# Substitutions in a minibinder against nitrate reductase

The target was the FAD-binding FR-type domain of Arabidopsis thaliana nitrate reductase [NADH] 1.

Target sequence: REKIPVRLIEKTSISHDVRKFRFALPSEDQQLGLPVGKHVFVCANINDKLCLRAYTPTSAIDAVGHIDLVVKVYFKDVHPRFPNGGLMSQHLDSLPIGSMIDIKGPLGHIEYK

Starting binder: GPSIDEQIQEFFDLYAEWAEANGLDPKDPDSMLAHVESFNADPNSKLVIEVDSYEDLAALIDLYREYQ

A model of the two together, with the target as the first chain:
């Protein structure tokens, strides 16, 4: 329900346009508690607006202390219908290790083990 | 100002109302896309709900069902 601050601790290029991001949860003992197939909103301020985009975490349901996202980066000037590309995916790709973002889980989730 | 939860709930409430008023299926990805495009086009809004793919639309529809 409440947004959760998470810190980027690992960024891995899977391909030219796919990244795996690992974010540390606020506590190393914490689990996200998100059922398989459920989504989180990733929240960031981009261009003076609050941007929300849903992602399905790829980390194991029993993962402790972290959350993983596999993200396709939508670069500018690649797709004719989207000349500016994806706001959130490019923002995530730009983050240095140690950067903070917020995630928002589904209603009613318990985020603590 | 309204919380993120309140803003998300309002987005989905507006969508449900809009789909009903237009005789559209709210679980149809094309209906969700049209609403997202209209919602993000409002220059007075400080909120953007980004969609870059069909997978994003499917995720939003799943979330819509949870916010019902």
């Amino acid at each position: 329900r409440e947004k959760i601050p998470v810190r980027l601790i690992e960024k891995t290029s899977i391909s030219h346009d796919v990244r795996k991001f690992r974010f540390a949860l606020p506590s190393e003992d914490q689990q996200l508690g998100l059922p398989v197939g459920k989504h989180v909103f990733v929240c960031a301020n981009i261009n003076d607006k609050l941007c929300l985009r849903a992602y399905t975490p790829t980390s194991a349901i029993d993962a402790v202390g972290h959350i993983d996202l596999v993200v396709k980066v939508y670069f500018k000037d690649v797709h004719p219908r989207f000349p500016n590309g994806g706001l959130m995916s490019q923002h995530l790709d730009s983050l240095p290790i140690g950067s903070m973002i917020d995630i928002k889980g589904p209603l009613g989730h318990i985020e603590y083990k | 100002g309204p919380s993120i939860d309140e803003q998300i709930q309002e987005f989905f409430d507006l969508y449900a109302e809009w789909a009903e008023a237009n005789g559209l299926d709210p679980k149809d990805p094309d209906s969700m896309l049209a609403h997202v495009e209209s919602f993000n086009a409002d220059p007075n809004s400080k909120l953007v709900i980004e969609v870059d793919s069909y997978e994003d639309l499917a995720a939003l529809i799943d979330l819509y069902r949870e916010y019902q």

Every structure here was modeled, and every verdict on binding is a prediction drawn from the computed interface, not a measurement.

## 1. Positions 7, 42, 50 and 66

With Q7->W + D42->E + E50->Y + E66->N, predicted affinity was far lower than for the starting binder, our first incumbent. The binder's loop residue E50 had hydrogen-bonded to the backbone of target L87 and M88, and its E66 had paired with target K38. Losing those carboxylates may have mattered, but the candidate could not be placed reliably.

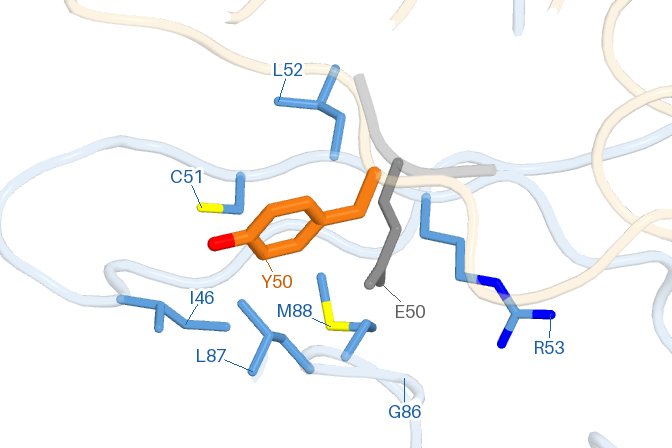
E50->Y near target R53, L87 and M88, with the old side chain gray, the new one orange and target residues blue. Each close-up shows one of several predicted models, with close polar atoms joined by dashes; some don't hold up in repeat predictions, and the text doesn't count them.

## 2. Positions 50, 66 and 67

E50->L + E66->V + Y67->M was disfavored by the calculation. Leucine kept the backbone pairing with target L52 and lay against L87 and M88, but could not accept their hydrogen bonds. Valine gave up the salt bridge to target K38, while methionine still touched L107. Either polar loss could have contributed.

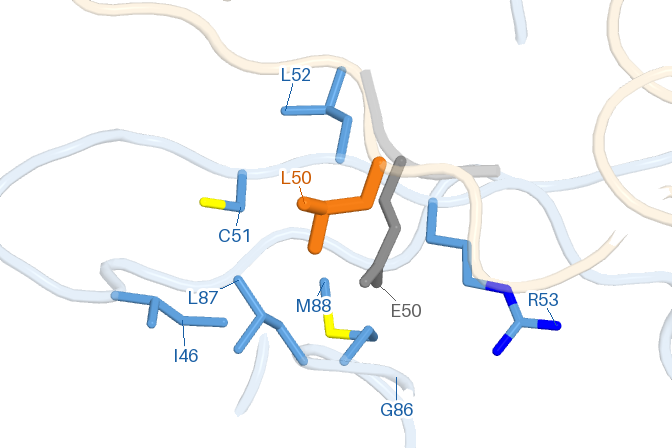
E50->L beside target C51, L87 and M88.

## 3. Positions 33, 47, 52 and 67

L33->R + L47->F + D52->E + Y67->F left predicted affinity about level. The pose moved: binder F47 kept target L50 but lost L52, and binder F67 traded target L107 for K104. The loop's acid at 52 still paired with target R53, while position 33 made no lasting contact.

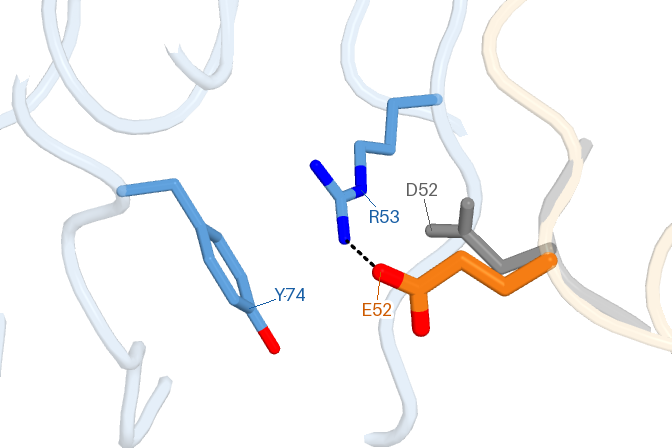
D52->E near target R53 and Y74, with the old binder laid onto the new pose.

## 4. Position 52

Alone, D52->E was expected neither to help nor to hurt. The longer acid retained target R53 and Y74, reached G86 and hydrogen-bonded to the L87 backbone. Added contacts, then, did not guarantee a predicted gain.

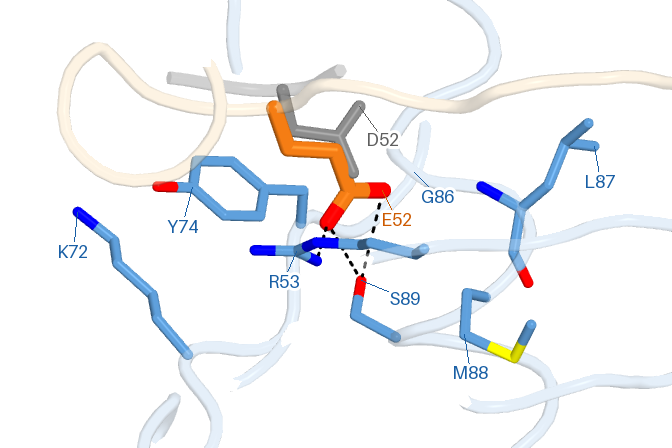
D52->E among target R53, Y74, G86 and L87.

## 5. Position 56

The calculation favored D56->E, which became the incumbent. Both acids, on the binder's third helix, formed a salt bridge with target R53. The extra methylene perhaps let the binder settle more comfortably around that pair: on its first helix, I4 gained target C43 and D102, and Q7 gained L50, although other contacts lapsed.

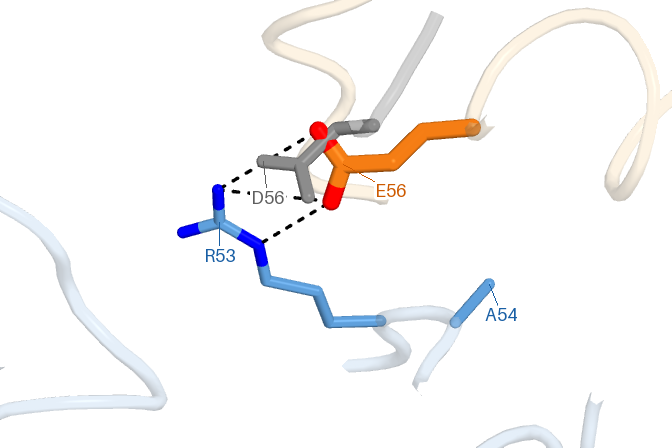
D56->E beside target R53 and A54.

## 6. Position 59

A59->H made no real difference to predicted affinity, so the incumbent stayed. Alanine on the third helix had rested against target H39 and F41. The larger histidine found no stable partner and the binder shifted, with new contacts, such as its I8 with target F41, possibly compensating.

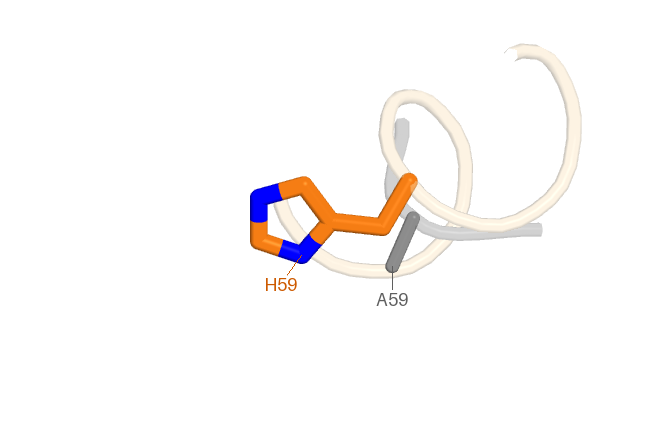
A59->H, with the old binder laid onto the new pose and no target residue close enough to draw.

## 7. Positions 45, 52 and 67

Predicted affinity fell sharply with S45->T + D52->A + Y67->N. Threonine preserved a backbone hydrogen bond to target K49. But alanine, now against target Y74, could not pair with R53, and asparagine lost the tyrosine's hydrogen bond to K104. The missing charge was a plausible cause, though the pose also changed.

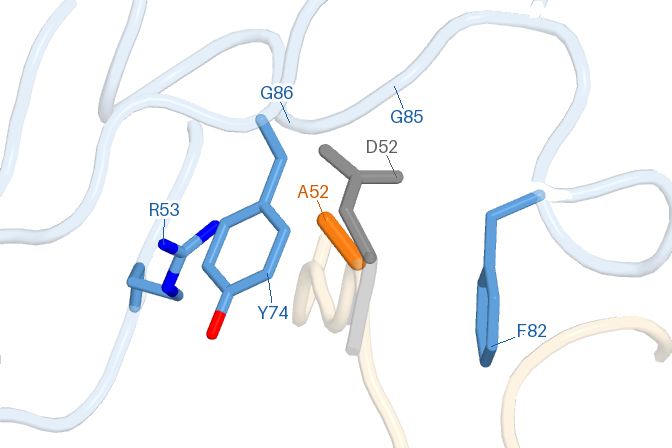
D52->A near target R53 and Y74, with the old binder laid onto the new pose.

## 8. Positions 60, 63 and 67

L60->G + L63->K + Y67->L was expected to hurt badly. No trustworthy pose emerged. Both original leucines had covered target F41, so removing one side chain and charging the other probably spoiled a hydrophobic patch. Glycine may also have weakened the binder's third helix.

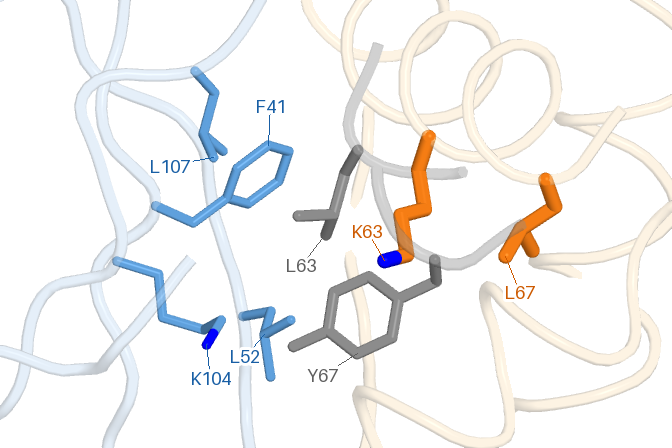
L63->K + Y67->L near target F41, K104 and L107, with the variant laid onto the earlier pose.

## 9. Positions 8, 62 and 63

I8->A + D62->S + L63->M was strongly disfavored by the calculation. Binder I8 had touched target L52 and K104, and binder D62 had touched H39 and G108; neither smaller replacement held a contact. Methionine still reached target F41, so lost packing at the other positions seemed the likelier explanation.

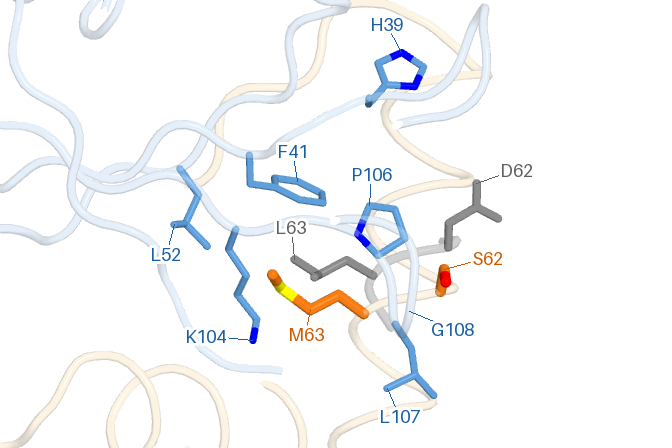
L63->M + D62->S near target H39, F41 and G108.

## 10. Positions 16, 20, 56 and 66

For A16->D + E20->D + E56->D + E66->M, predicted affinity was lower. Binder positions 16 and 20 lay away from the target, and 66 moved from target L107 to P106. Aspartate at 56 kept the R53 bridge, but the first helix lost target D102 and L50. That echoed candidate 5 in reverse, without isolating the cause.

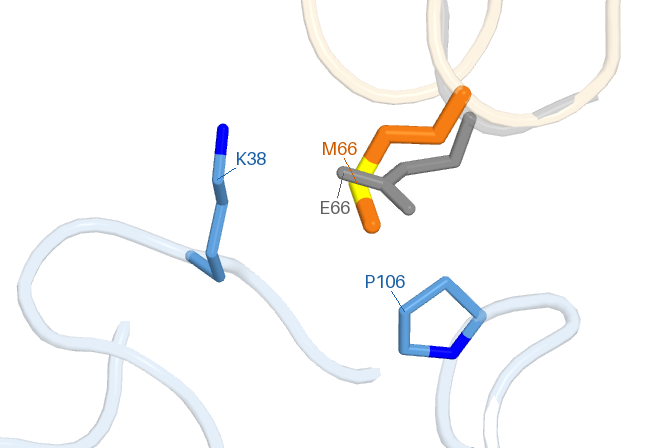
E66->M near target K38 and P106, with the old binder laid onto the new pose.

## 11. Positions 5, 43, 63 and 66

D5->E + P43->E + L63->V + E66->D brought a large drop in predicted affinity. Yet binder E5 still paired with target K104, D66 gained a bridge to K38, and the loop's position 43 still only grazed K49. The shorter valine kept target F41 but exchanged L107 for H39. These contacts did not readily explain so large a fall.

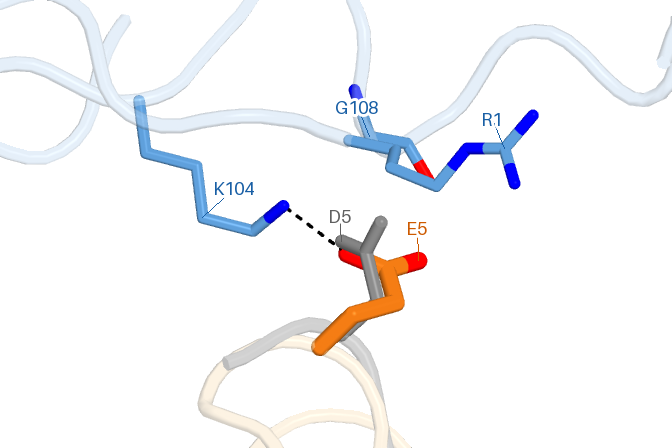
D5->E near target R1, K104 and G108, with the old binder laid onto the new pose.

## 12. Positions 18, 47, 54 and 60

W18->F + L47->M + Y54->R + L60->I was favored by the calculation, and all were carried forward. Methionine in the loop touched target L52 where leucine had touched L50, isoleucine stayed on F41, and binder S45 gained a hydrogen bond to K49. Positions 18 and 54 had no persistent target contact. Better hydrophobic fit was possible, but no single substitution could be credited.

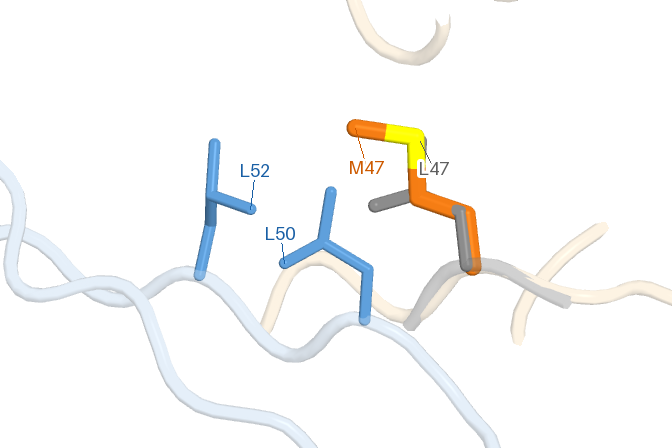
L47->M beside target L50 and L52.

## 13. Position 27

Predicted affinity was essentially unchanged by K27->E, which was not kept. Neither side chain engaged the target from this binder loop, which probably explained why reversing the charge mattered so little.

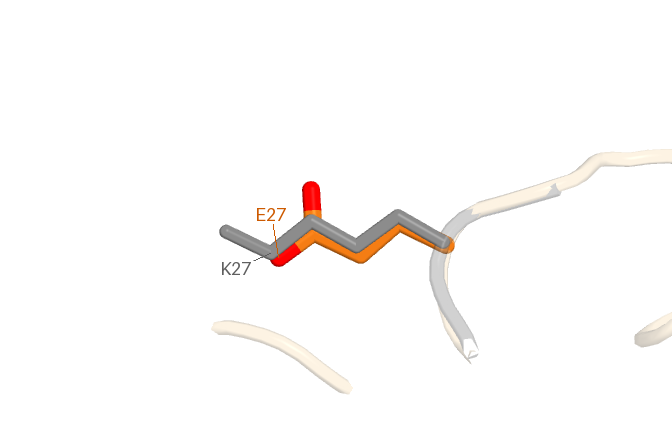
K27->E, with no target residue close enough to draw.

## 14. Positions 7, 46 and 65

Q7->E + K46->L + R65->W gave far lower predicted affinity and no dependable pose. Binder Q7 had rested on target L50, K46 had paired with its backbone, and R65 had no regular partner. A charge against that leucine might have been costly, as might losing a lysine near target D48.

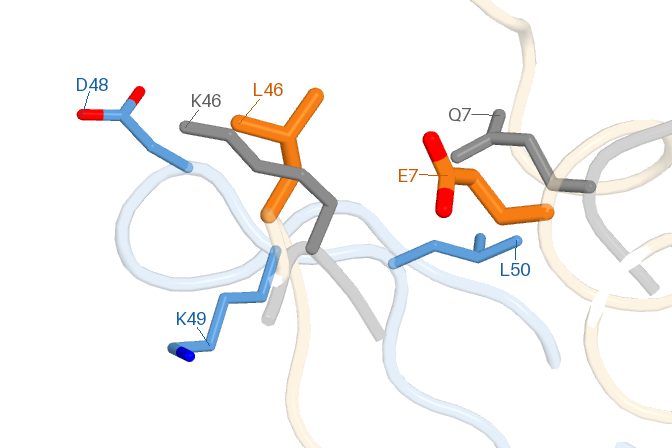
K46->L + Q7->E near target D48, K49 and L50, with the variant laid onto the earlier pose.

## 15. Positions 37, 38 and 52

The calculation was indifferent to E37->R + S38->V + D52->E. Positions 37 and 38, on the binder's second helix, held no target contact before or after. Glutamate at 52 merely brushed target R53, where aspartate had formed a salt bridge, yet the candidate roughly matched the incumbent.

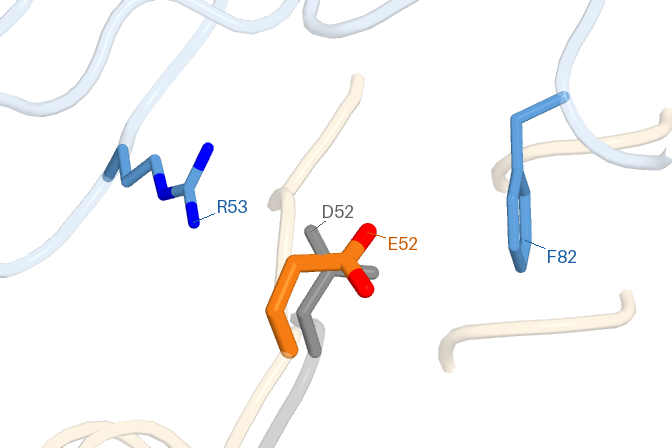
D52->E near target R53 and F82.

## 16. Positions 56, 65 and 66

E56->K + R65->N + E66->R was expected to hurt. Lysine reached target H39 and A54 but forfeited the R53 salt bridge, and arginine hydrogen-bonded to the target's P106 backbone. Position 65 stayed out of contact. Putting a positive charge where an acid had met R53 plausibly outweighed the gains.

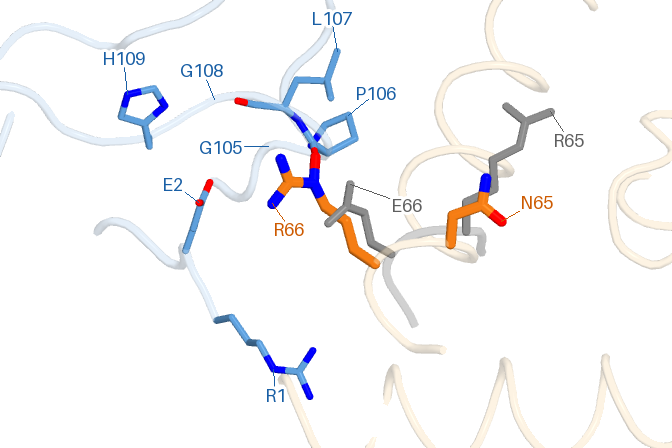
E66->R + R65->N near target R1, P106 and L107.

## 17. Positions 32, 38 and 52

With M32->V + S38->V + D52->E, predicted affinity was higher, and this candidate became the incumbent. Binder E52 kept the target R53 bridge and added a hydrogen bond to Y74, while neither second-helix valine settled against the target. Since D52->E had been neutral alone, the gain probably depended on context. Candidate 15 differed only in retaining M32 and carrying R37, leaving either difference as a possible explanation.

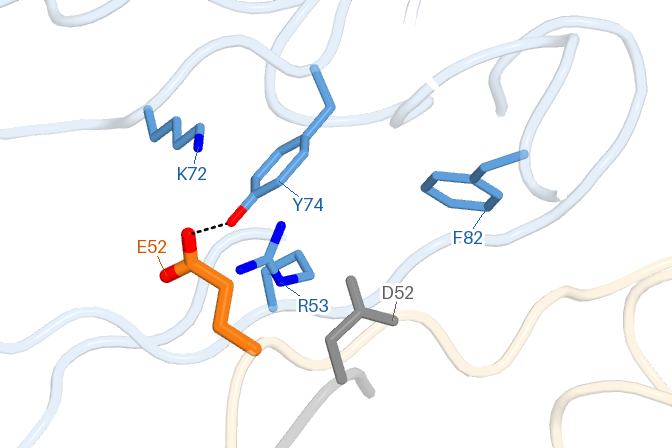
D52->E among target R53, K72, Y74 and F82.

## What the predictions favored

Candidate 17 was the best overall, with a confidently modeled interface and far higher predicted affinity than the start. It carried W18->F + M32->V + S38->V + L47->M + D52->E + Y54->R + D56->E + L60->I.

Final binder: GPSIDEQIQEFFDLYAEFAEANGLDPKDPDSVLAHVEVFNADPNSKMVIEVESREELAAIIDLYREYQ

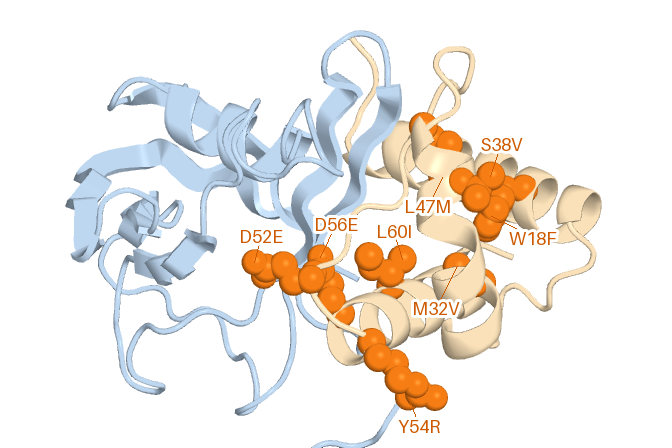
The final complex, with the target pale blue, the binder pale orange and side chains that differ from the start as orange spheres.

The predictions favored acids around target R53: glutamate at binder 56, the only gain traced to a lone substitution, and either acid at 52. They also favored keeping binder E50 against the target's L87 backbone, beside a loop whose residues 46 and 48 paired backbone to backbone with target L50.

Hydrophobic side chains carried much of the remaining modeled interface. Binder I8, F11, F12 and M47 covered the patch around target L50 and L52, while A59, I60 and L63 covered F41. Around them, binder acids D5, E37 and E66 met target K104, R81 and R1.

The calculation disfavored candidates that removed the acid at binder 50, 52 or 56, stripped back the side chain at 8 or 60, or replaced L63. Those changes always came with others, so each remained a likely hazard rather than an established one.